Substitutions in an antibody Fv designed against a deazaflavin-dependent oxidoreductase

The target was a nitroreductase-family deazaflavin-dependent oxidoreductase from the Terrabacteria group: MSDWNDKVIAEFRANGGQVGGHFAGEPLLLLHTVGAKSGQPRVHPMMYQKVDGGYAVFASKAGAPTNPDWYHNLIANPQTRAEIGTDTVELVARVATGDERERIWSAQKAAYPFFAEYERKTTRQIPVVVLEPAP

Starting Fv, with heavy (HC) and light (LC) chains each numbered sequentially: VH: EVHLVESGGGLVQPGRSLRLSCAASGFTLSKYNMHWVRQAPGKGLEWVSDINHKTGETGYADSVKGRFTVSRDNAKNSLYLQMNSLRGEDTAIYYCAKSDDYLDRDGLISPWVWGQGTTVTVSS VL: DIQMTQSPILLSASVGDRVTITCRASQSIDRILNWYQQRTNGSPRLLIYAASSLESGVPSRFSGSGSGTDFTLTINSLQPDDEADYYCQQVYSYQAYTFGAGTRLEIK

This is the structural model for those sequences.
């Protein structure tokens, strides 16, 4: 767990989901996962895209050749929750595929062009994970 | 292809003003945080100023605060630095740079891409 | 401001050598550090971001390591084109970004 992420989490919680500085005005959530091997709870601050019926997060890892650990943790335990604003929302994760994935991914690259650079850096298809309210 | 070209440097007397320009091509400037950085002759790099792409808020190093103003013109895809009350210690090559700020679970990722620089000489 | 102490100031080495350049932060900056190359009469070129991530188009003989306060840039199998000044930069402190004083690498 990085010292920087701890400071972001603290600021997020103290300020109704807002984090200043580098991320002033950016949509952030705190994703709660369980370590796939350790079983330990983890909290990840992330940028998200609001989508129809939920939230999308991106396993880009800045274009690294492998998926991030949080992605593996989330796939192993897709029942999750996120802090968004002042709310904690129960969610179920799924990987978007086909036309849905392409629509969400295209919108993300249009809003944040550096995601296109991440895509170019790797041969893996960067997972687009949709977080939907739990039934 | 990302390209940044600075211009507007020159020789100027102390107390005078100068305006630098940075023309961007290959990317939309308003989508990125933009910076000015300077390098005095034979010295290292010093961050000068930035503008946040999302909020438009500006920041300045203490050494230039109150004298320099950063701005952008999104229609011209350009960044500017207005430098007033110039001093000898402002003599430097001035670079513009763009940064991609992204929050990864391992922390902040902020790679910078730089222009070619424009030289400002402040001399009596 | 966070001070970045870079060493050595001057490094002289031969083609084929392995060299290391170090950068120490005055407080923890996590992994939020960039490395740059600047050739004579050139502008800074990003080599490494996030302490250890290689920028696209940078040869794999360049690598970065470290976290917290202590960071290293390593160049394996020096090439003549590696003659340059090298700088570290912390981007941890918003609108207070600071650089190391630089390391000049000379090829014998």
């Amino acid at each position: 767990m990085s010292d920087w992420n701890d400071k972001v989490i603290a600021e997020f919680r103290a300020n109704g989901g807002q984090v200043g500085g580098h991320f002033a005005g950016e949509p952030l959530l705190l994703l709660h996962t369980v370590g796939a091997k350790s079983g330990q709870p983890r909290v990840h601050p992330m940028m998200y895209q609001k989508v129809d019926g939920g939230y999308a997060v991106f396993a880009s890892k800045a274009g690294a050749p492998t998926n991030p650990d949080w992605y593996h943790n989330l796939i192993a335990n897709p029942q999750t929750r996120a802090e968004i604003g002042t709310d904690t929302v129960e969610l179920v994760a799924r990987v978007a595929t086909g036309d849905e994935r392409e629509r969400i991914w295209s919108a993300q690259k249009a809003a944040y062009p550096f995601f296109a650079e991440y895509e170019r850096k790797t041969t893996r298809q960067i997972p687009v994970v949709v977080l939907e309210p739990a039934p | 292809e990302v390209h940044l070209v600075e211009s507007g440097g020159g020789l100027v007397q102390p107390g005078r003003s100068l305006r630098l320009s940075c023309a961007a091509s290959g990317f939309t400037l308003s989508k990125y945080n933009m910076h000015w950085v300077r390098q005095a002759p034979g010295k290292g790099l010093e961050w000068v100023s930035d503008i946040n792409h999302k909020t438009g808020e500006t920041g300045y190093a203490d050494s230039v605060k109150g004298r320099f103003t950063v701005s952008r013109d999104n229609a011209k895809n350009s960044l500017y630095l207005q430098m007033n009350s110039l001093r000898g210690e402002d003599t430097a090559i001035y670079y513009c740079a763009k940064s991609d700020d992204y929050l990864d679970r391992d922390g902040l990722i902020s790679p910078w891409v730089w222009g070619q620089g424009t030289t400002v000489t402040v001399s009596s | 401001d966070i001070q970045m102490t870079q060493s050595p100031i001057l490094l002289s080495a031969s083609v084929g050598d392995r060299v290391t350049i170090t950068c120490r932060a005055s407080q923890s900056i996590d992994r939020i550090l960039n490395w740059y190359q600047q050739r004579t009469n050139g502008s800074p070129r990003l080599l490494i971001y996030a302490a250890s991530s290689l920028e696209s188009g940078v040869p794999s003989r360049f690598s970065g390591s470290g976290s917290g306060t202590d960071f290293t840039l390593t160049i394996n199998s020096l090439q003549p084109d590696d003659e340059a000044d090298y700088y570290c930069q912390q981007v941890y402190s918003y609108q207070a970004y600071t650089f190391g004083a630089g390391t000049r690498l000379e090829i014998k």

All structures and binding outcomes described here were computed, not measured.

The first variant was HC Lys54His, in CDR-H2. The lysine touched target Gly25, formed a salt bridge with Glu26 and hydrogen-bonded to Tyr112. The variant scored below its parent, the starting design. Histidine held only target Gly25, suggesting that reaching Glu26 required a long, positively charged side chain.

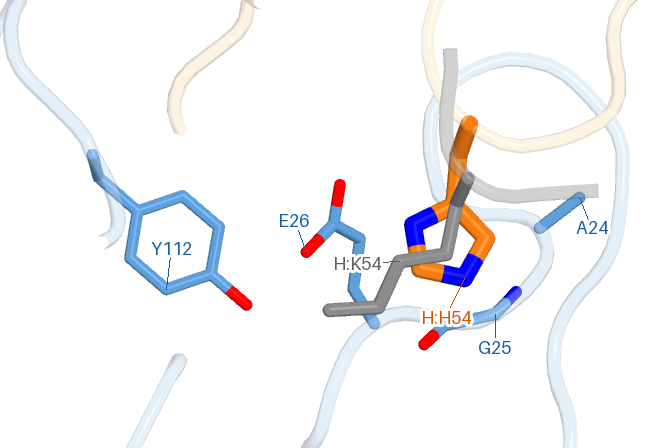
HC Lys54His near target Ala24, Gly25, Glu26 and Tyr112, with the old side chain gray, the new one orange and target residues blue. Only one of the repeated predictions is pictured each time, with dashes for its possible hydrogen bonds; the text follows the consensus of the predictions, so the two can differ.

HC Tyr102Ile replaced a CDR-H3 ring that lay against target Phe114, Phe115 and Tyr118 and hydrogen-bonded to Ser60. The result was a predicted loss. Isoleucine reached only target Phe114 and Tyr118, and new polar contacts elsewhere apparently could not compensate for poorer filling of this aromatic patch.

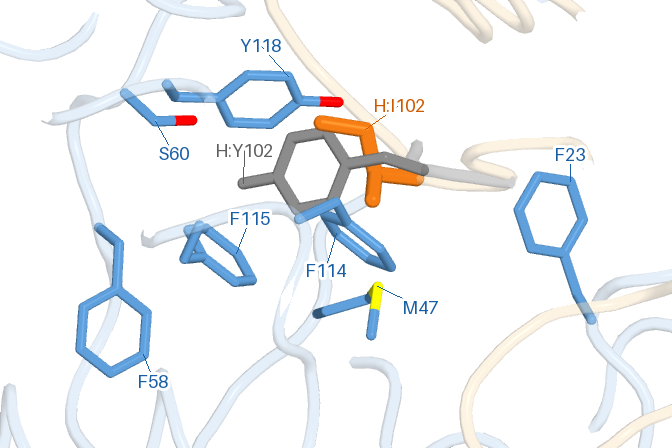
HC Tyr102Ile among target Ser60, Phe114, Phe115 and Tyr118.

LC Tyr94Asp altered a CDR-L3 residue resting on target Gly21 and His22. This variant was predicted to bind more weakly. Aspartate kept target Gly21 but lost His22, probably because a short, charged side chain could not cover the histidine ring.

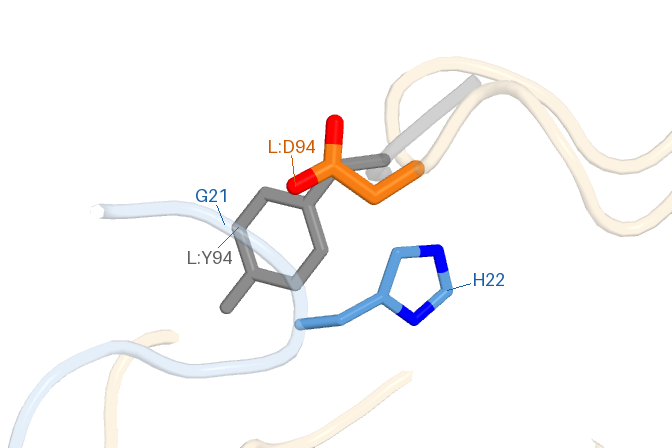
LC Tyr94Asp beside target Gly21 and His22.

HC Arg105Asp reversed a charge in CDR-H3, where arginine contacted target His44 and Trp70, paired with Asp69 and made a backbone hydrogen bond to Asn5. The variant scored above the parent and replaced it. Aspartate kept the backbone bond and hydrogen-bonded to target His44, giving up Asp69 and Trp70. Accommodating the bulky arginine may have cost more than its salt bridge returned.

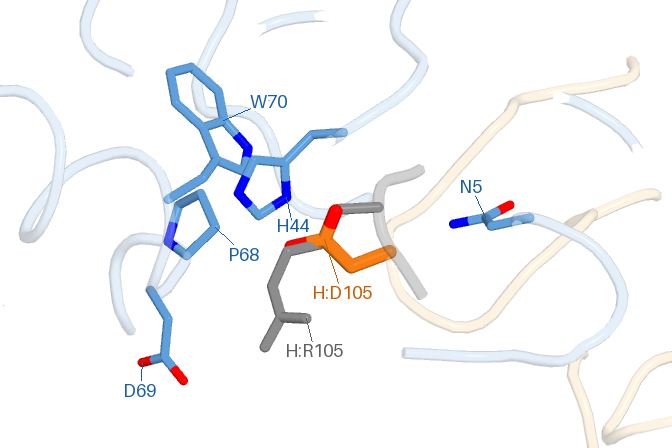
HC Arg105Asp near target Asn5, His44, Asp69 and Trp70.

HC Asp106Ala changed the adjacent residue, which only grazed target Ser2 and Asn5. A large predicted loss followed. Alanine had no persistent contact, and although new contacts appeared elsewhere, the backbone bonds from HC Asp104 and Asp105 to target Asn5 disappeared, as did the bond from HC Tyr102 to target Ser60. The aspartate may have supported the shape of CDR-H3.

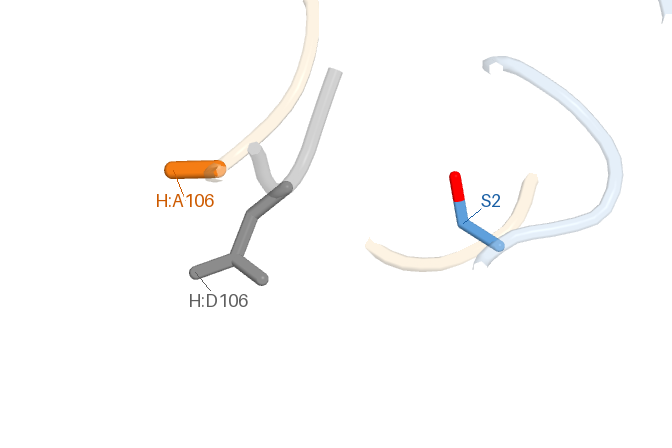
HC Asp106Ala near target Ser2.

HC Lys31Leu + HC Lys54Ser + LC Asp30His spanned three loops. HC Lys31 touched target Pro113, HC Lys54 paired with target Glu26, and LC Asp30 hydrogen-bonded to target Ser2 and the backbone of Asp3 and Trp4. The variant was expected to be a much weaker binder. Leucine retained target Pro113, serine bonded to the Ala24 backbone, and histidine lay along Ser2 to Trp4. Losing the salt bridge plausibly contributed, but the effects were not separated.

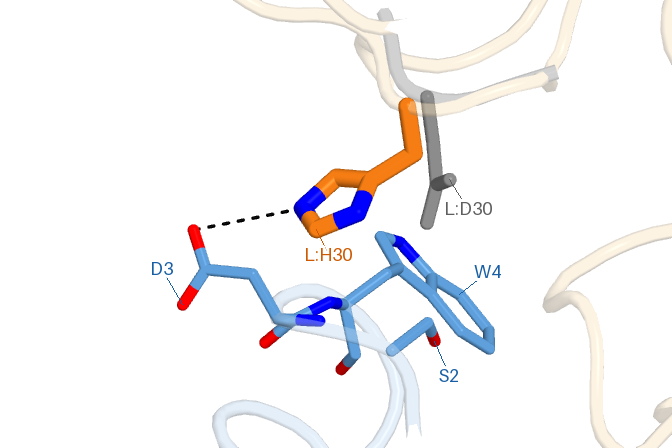
LC Asp30His beside target Ser2, Asp3 and Trp4.

LC Asp30Phe changed only that CDR-L1 aspartate, whose hydrogen bonds placed it near the like charge of target Asp3. The variant scored level with the parent and was not kept. Phenylalanine rested against target Asp3, Trp4 and Lys7, so added packing and relief of repulsion may have balanced the lost bonds.

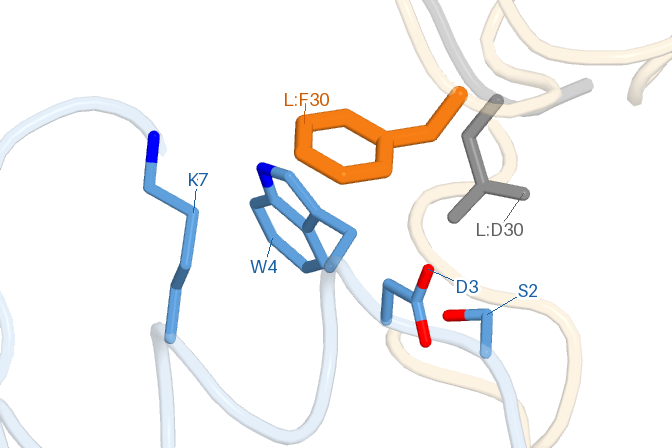
LC Asp30Phe beside target Ser2, Asp3, Trp4 and Lys7.

LC Asp30Tyr exchanged the same hydrogen-bonding residue for another aromatic one. Predicted binding was essentially unchanged, and aspartate stayed. Tyrosine touched the same target residues as phenylalanine, and its hydroxyl offered no evident advantage.

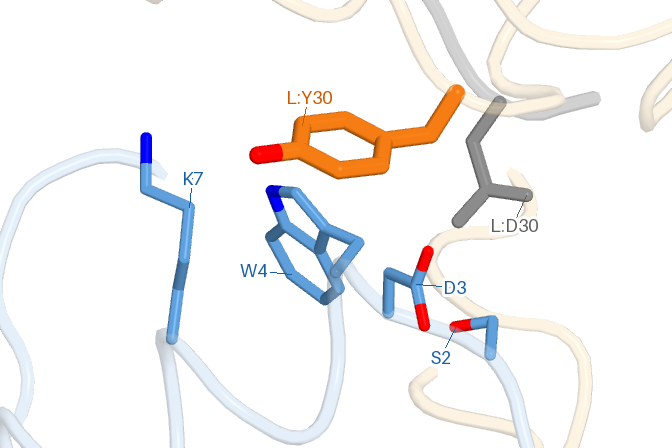
LC Asp30Tyr beside target Ser2, Asp3, Trp4 and Lys7.

HC Asp105Gly removed the side chain bonded to target His44. It scored about the same as the parent, which was retained. The glycine backbone bonded to target Asn5, His44 and Pro45, while HC Lys54 and Tyr102 lost their bonds to target Tyr112 and Ser60. Because glycine matched aspartate, the earlier gain probably owed more to removing arginine than to adding negative charge.

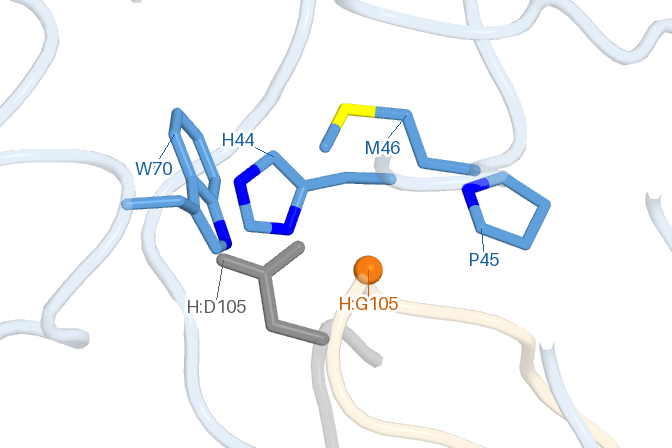
HC Asp105Gly near target His44, Pro45, Met46 and Trp70, with the parent overlaid on the new pose.

Next came HC Asp101Asn + HC Leu108Asp + LC Ser28Tyr. HC Asp101 hydrogen-bonded to target His22, HC Leu108 covered target Trp4, His22 and Phe23, and LC Ser28 brushed target Asp3. The combination scored below the parent. Asparagine shifted to target Glu26, Tyr112 and Phe114, aspartate left the aromatic cluster, and tyrosine met Asp3. Replacing a hydrophobic contact with a charge was a plausible cause, though not an isolated one.

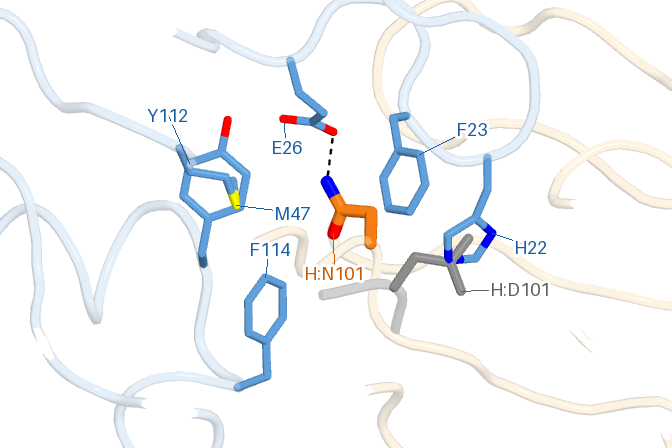
HC Asp101Asn among target His22, Phe23, Glu26, Tyr112 and Phe114.

HC Lys31Leu + HC Asp100Asn + HC Asp101Phe replaced residues touching target Pro113, Phe114 and the His22–Phe23 pair, respectively. The variant was predicted to bind far more weakly. Leucine stayed on target Pro113, and asparagine turned a like-charge approach to Glu117 into a hydrogen bond. Phenylalanine contacted target Phe23 and Glu26 but not His22. Both variants lacking HC Asp101 lost its bond to target His22, suggesting a role for it, although both carried other substitutions.

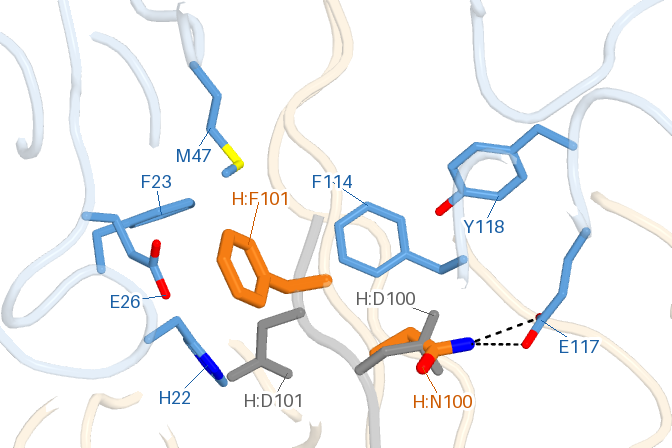
HC Asp100Asn + HC Asp101Phe near target His22, Phe23, Glu26, Phe114 and Glu117.

HC Leu103Ala shortened a CDR-H3 side chain nestled among target Trp4, Phe23, Leu28 and Pro45. The predicted loss was large. The complex could not be modelled reliably, so the new contacts were unknown, but the result was consistent with leucine acting as a hydrophobic anchor.

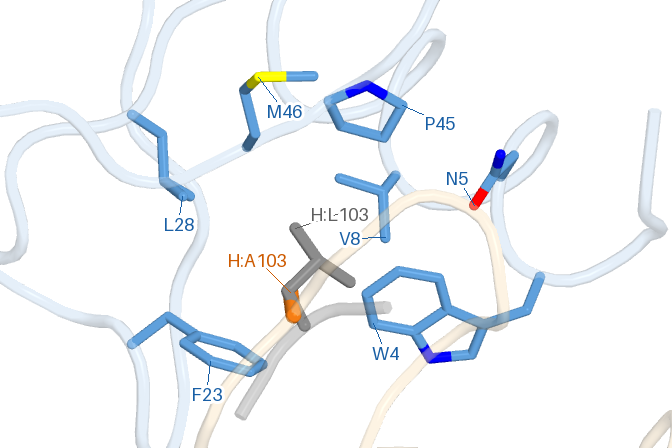
HC Leu103Ala with target Trp4, Phe23, Leu28 and Pro45.

LC Ser93Glu introduced a charge at a CDR-L3 position with no lasting target contact. The variant was expected to be a stronger binder and became the parent. Glutamate made no lasting contact either, so the contacts did not explain the gain.

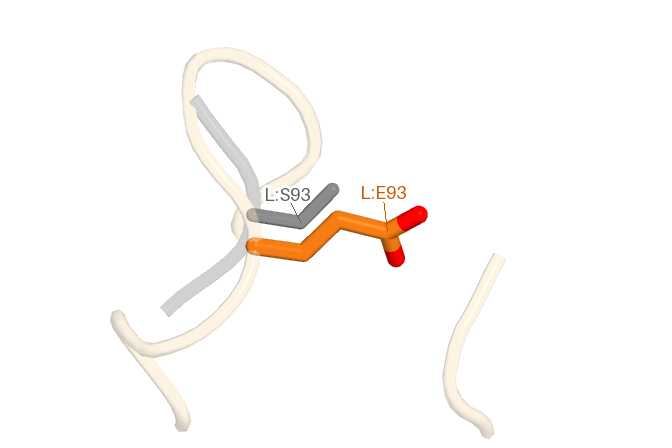
LC Ser93Glu, with no target residue close enough to draw.

LC Tyr92Val replaced a neighbouring residue that leaned on target Trp4 and hydrogen-bonded to Lys7. There was no clear predicted change, and tyrosine was retained. Valine preserved only the contact with target Trp4, implying that the hydrogen bond was dispensable.

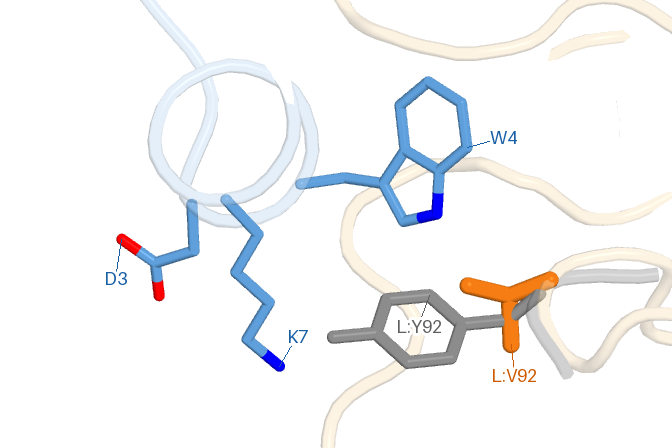
LC Tyr92Val near target Asp3, Trp4 and Lys7.

LC Tyr49His altered a framework residue in marginal contact with target Ala62 and Lys121. It scored on a par with the parent and was not adopted. Histidine only skimmed target Lys121, as might be expected of a tolerant position at the rim.

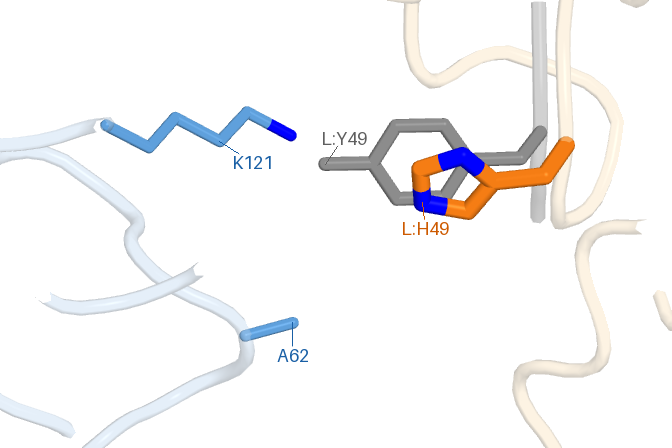
LC Tyr49His near target Ala62 and Lys121.

HC Lys31Leu + HC Tyr32Ser + HC Pro111Thr combined changes in CDR-H1 and CDR-H3. The lysine and tyrosine touched target Pro113, the tyrosine also engaged target Phe114 and Glu117, and the proline had no stable contact. This variant was predicted to bind more tightly and was carried forward. Leucine remained on target Pro113, while serine and threonine made no persistent contacts. The contacts left the gain unexplained, and no single substitution could be credited.

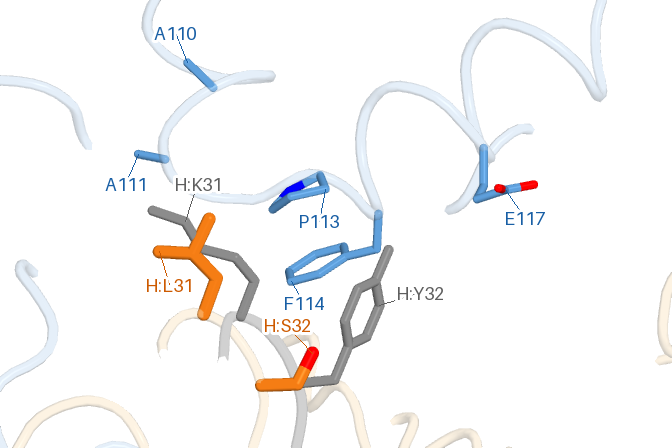
HC Lys31Leu + HC Tyr32Ser near target Pro113, Phe114 and Glu117.

In HC Asp106Asn + LC Ile32Tyr + LC Tyr94Thr, the aspartate had lightly touched target Ser2, Asn5 and Lys61, the isoleucine had met Trp4, and the tyrosine had covered Gly21 and His22. The variant scored far below the parent. Both LC positions kept those partners, and the new tyrosine bonded to target Ser2, which asparagine only grazed. However, HC Asp104 lost its bond to target Asn5, and HC Asp105 its bond to target His44. As with HC Asp106Ala, CDR-H3 may have been disturbed, although the LC substitutions could also have contributed.

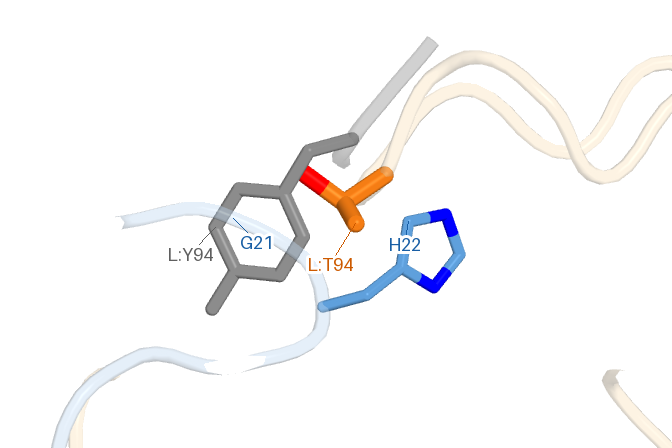
LC Tyr94Thr beside target Gly21 and His22.

The best design carried HC Lys31Leu + HC Tyr32Ser + HC Arg105Asp + HC Pro111Thr + LC Ser93Glu. It scored far above the starting design, and its interface was predicted with confidence.

Final sequence: VH: EVHLVESGGGLVQPGRSLRLSCAASGFTLSLSNMHWVRQAPGKGLEWVSDINHKTGETGYADSVKGRFTVSRDNAKNSLYLQMNSLRGEDTAIYYCAKSDDYLDDDGLISTWVWGQGTTVTVSS VL: DIQMTQSPILLSASVGDRVTITCRASQSIDRILNWYQQRTNGSPRLLIYAASSLESGVPSRFSGSGSGTDFTLTINSLQPDDEADYYCQQVYEYQAYTFGAGTRLEIK

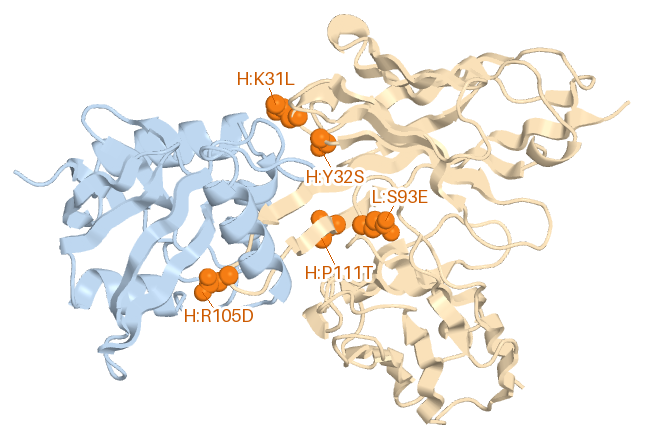
The final complex, with the target pale blue, the binder pale orange and side chains differing from the start shown as orange spheres.

Overall, the predictions favored an interface built around CDR-H3, with leucine at HC 103 in the hydrophobic pocket of target Trp4, Phe23, Leu28 and Pro45, and an aromatic ring at HC 102 against target Phe114, Phe115 and Tyr118. They also favored a long, positive side chain at HC 54 for target Glu26, tyrosine at LC 94 over target His22, and aspartate at HC 106 despite its sparse contacts. Support for aspartate at HC 101 and a hydrophobic residue at HC 108 came only from combined substitutions.

Aspartate or glycine was preferred to arginine at HC 105, while LC 30, 49 and 92 tolerated the single substitutions tried. LC Glu93 and the combination of HC Leu31, Ser32 and Thr111 were favored for reasons the contacts did not reveal. The predictions argued against shrinking the hydrophobic anchors, replacing the hydrophobic residues that covered the target's aromatic rings with aspartate, giving up the salt bridge to target Glu26, and assuming that a loop residue with little target contact was free to change.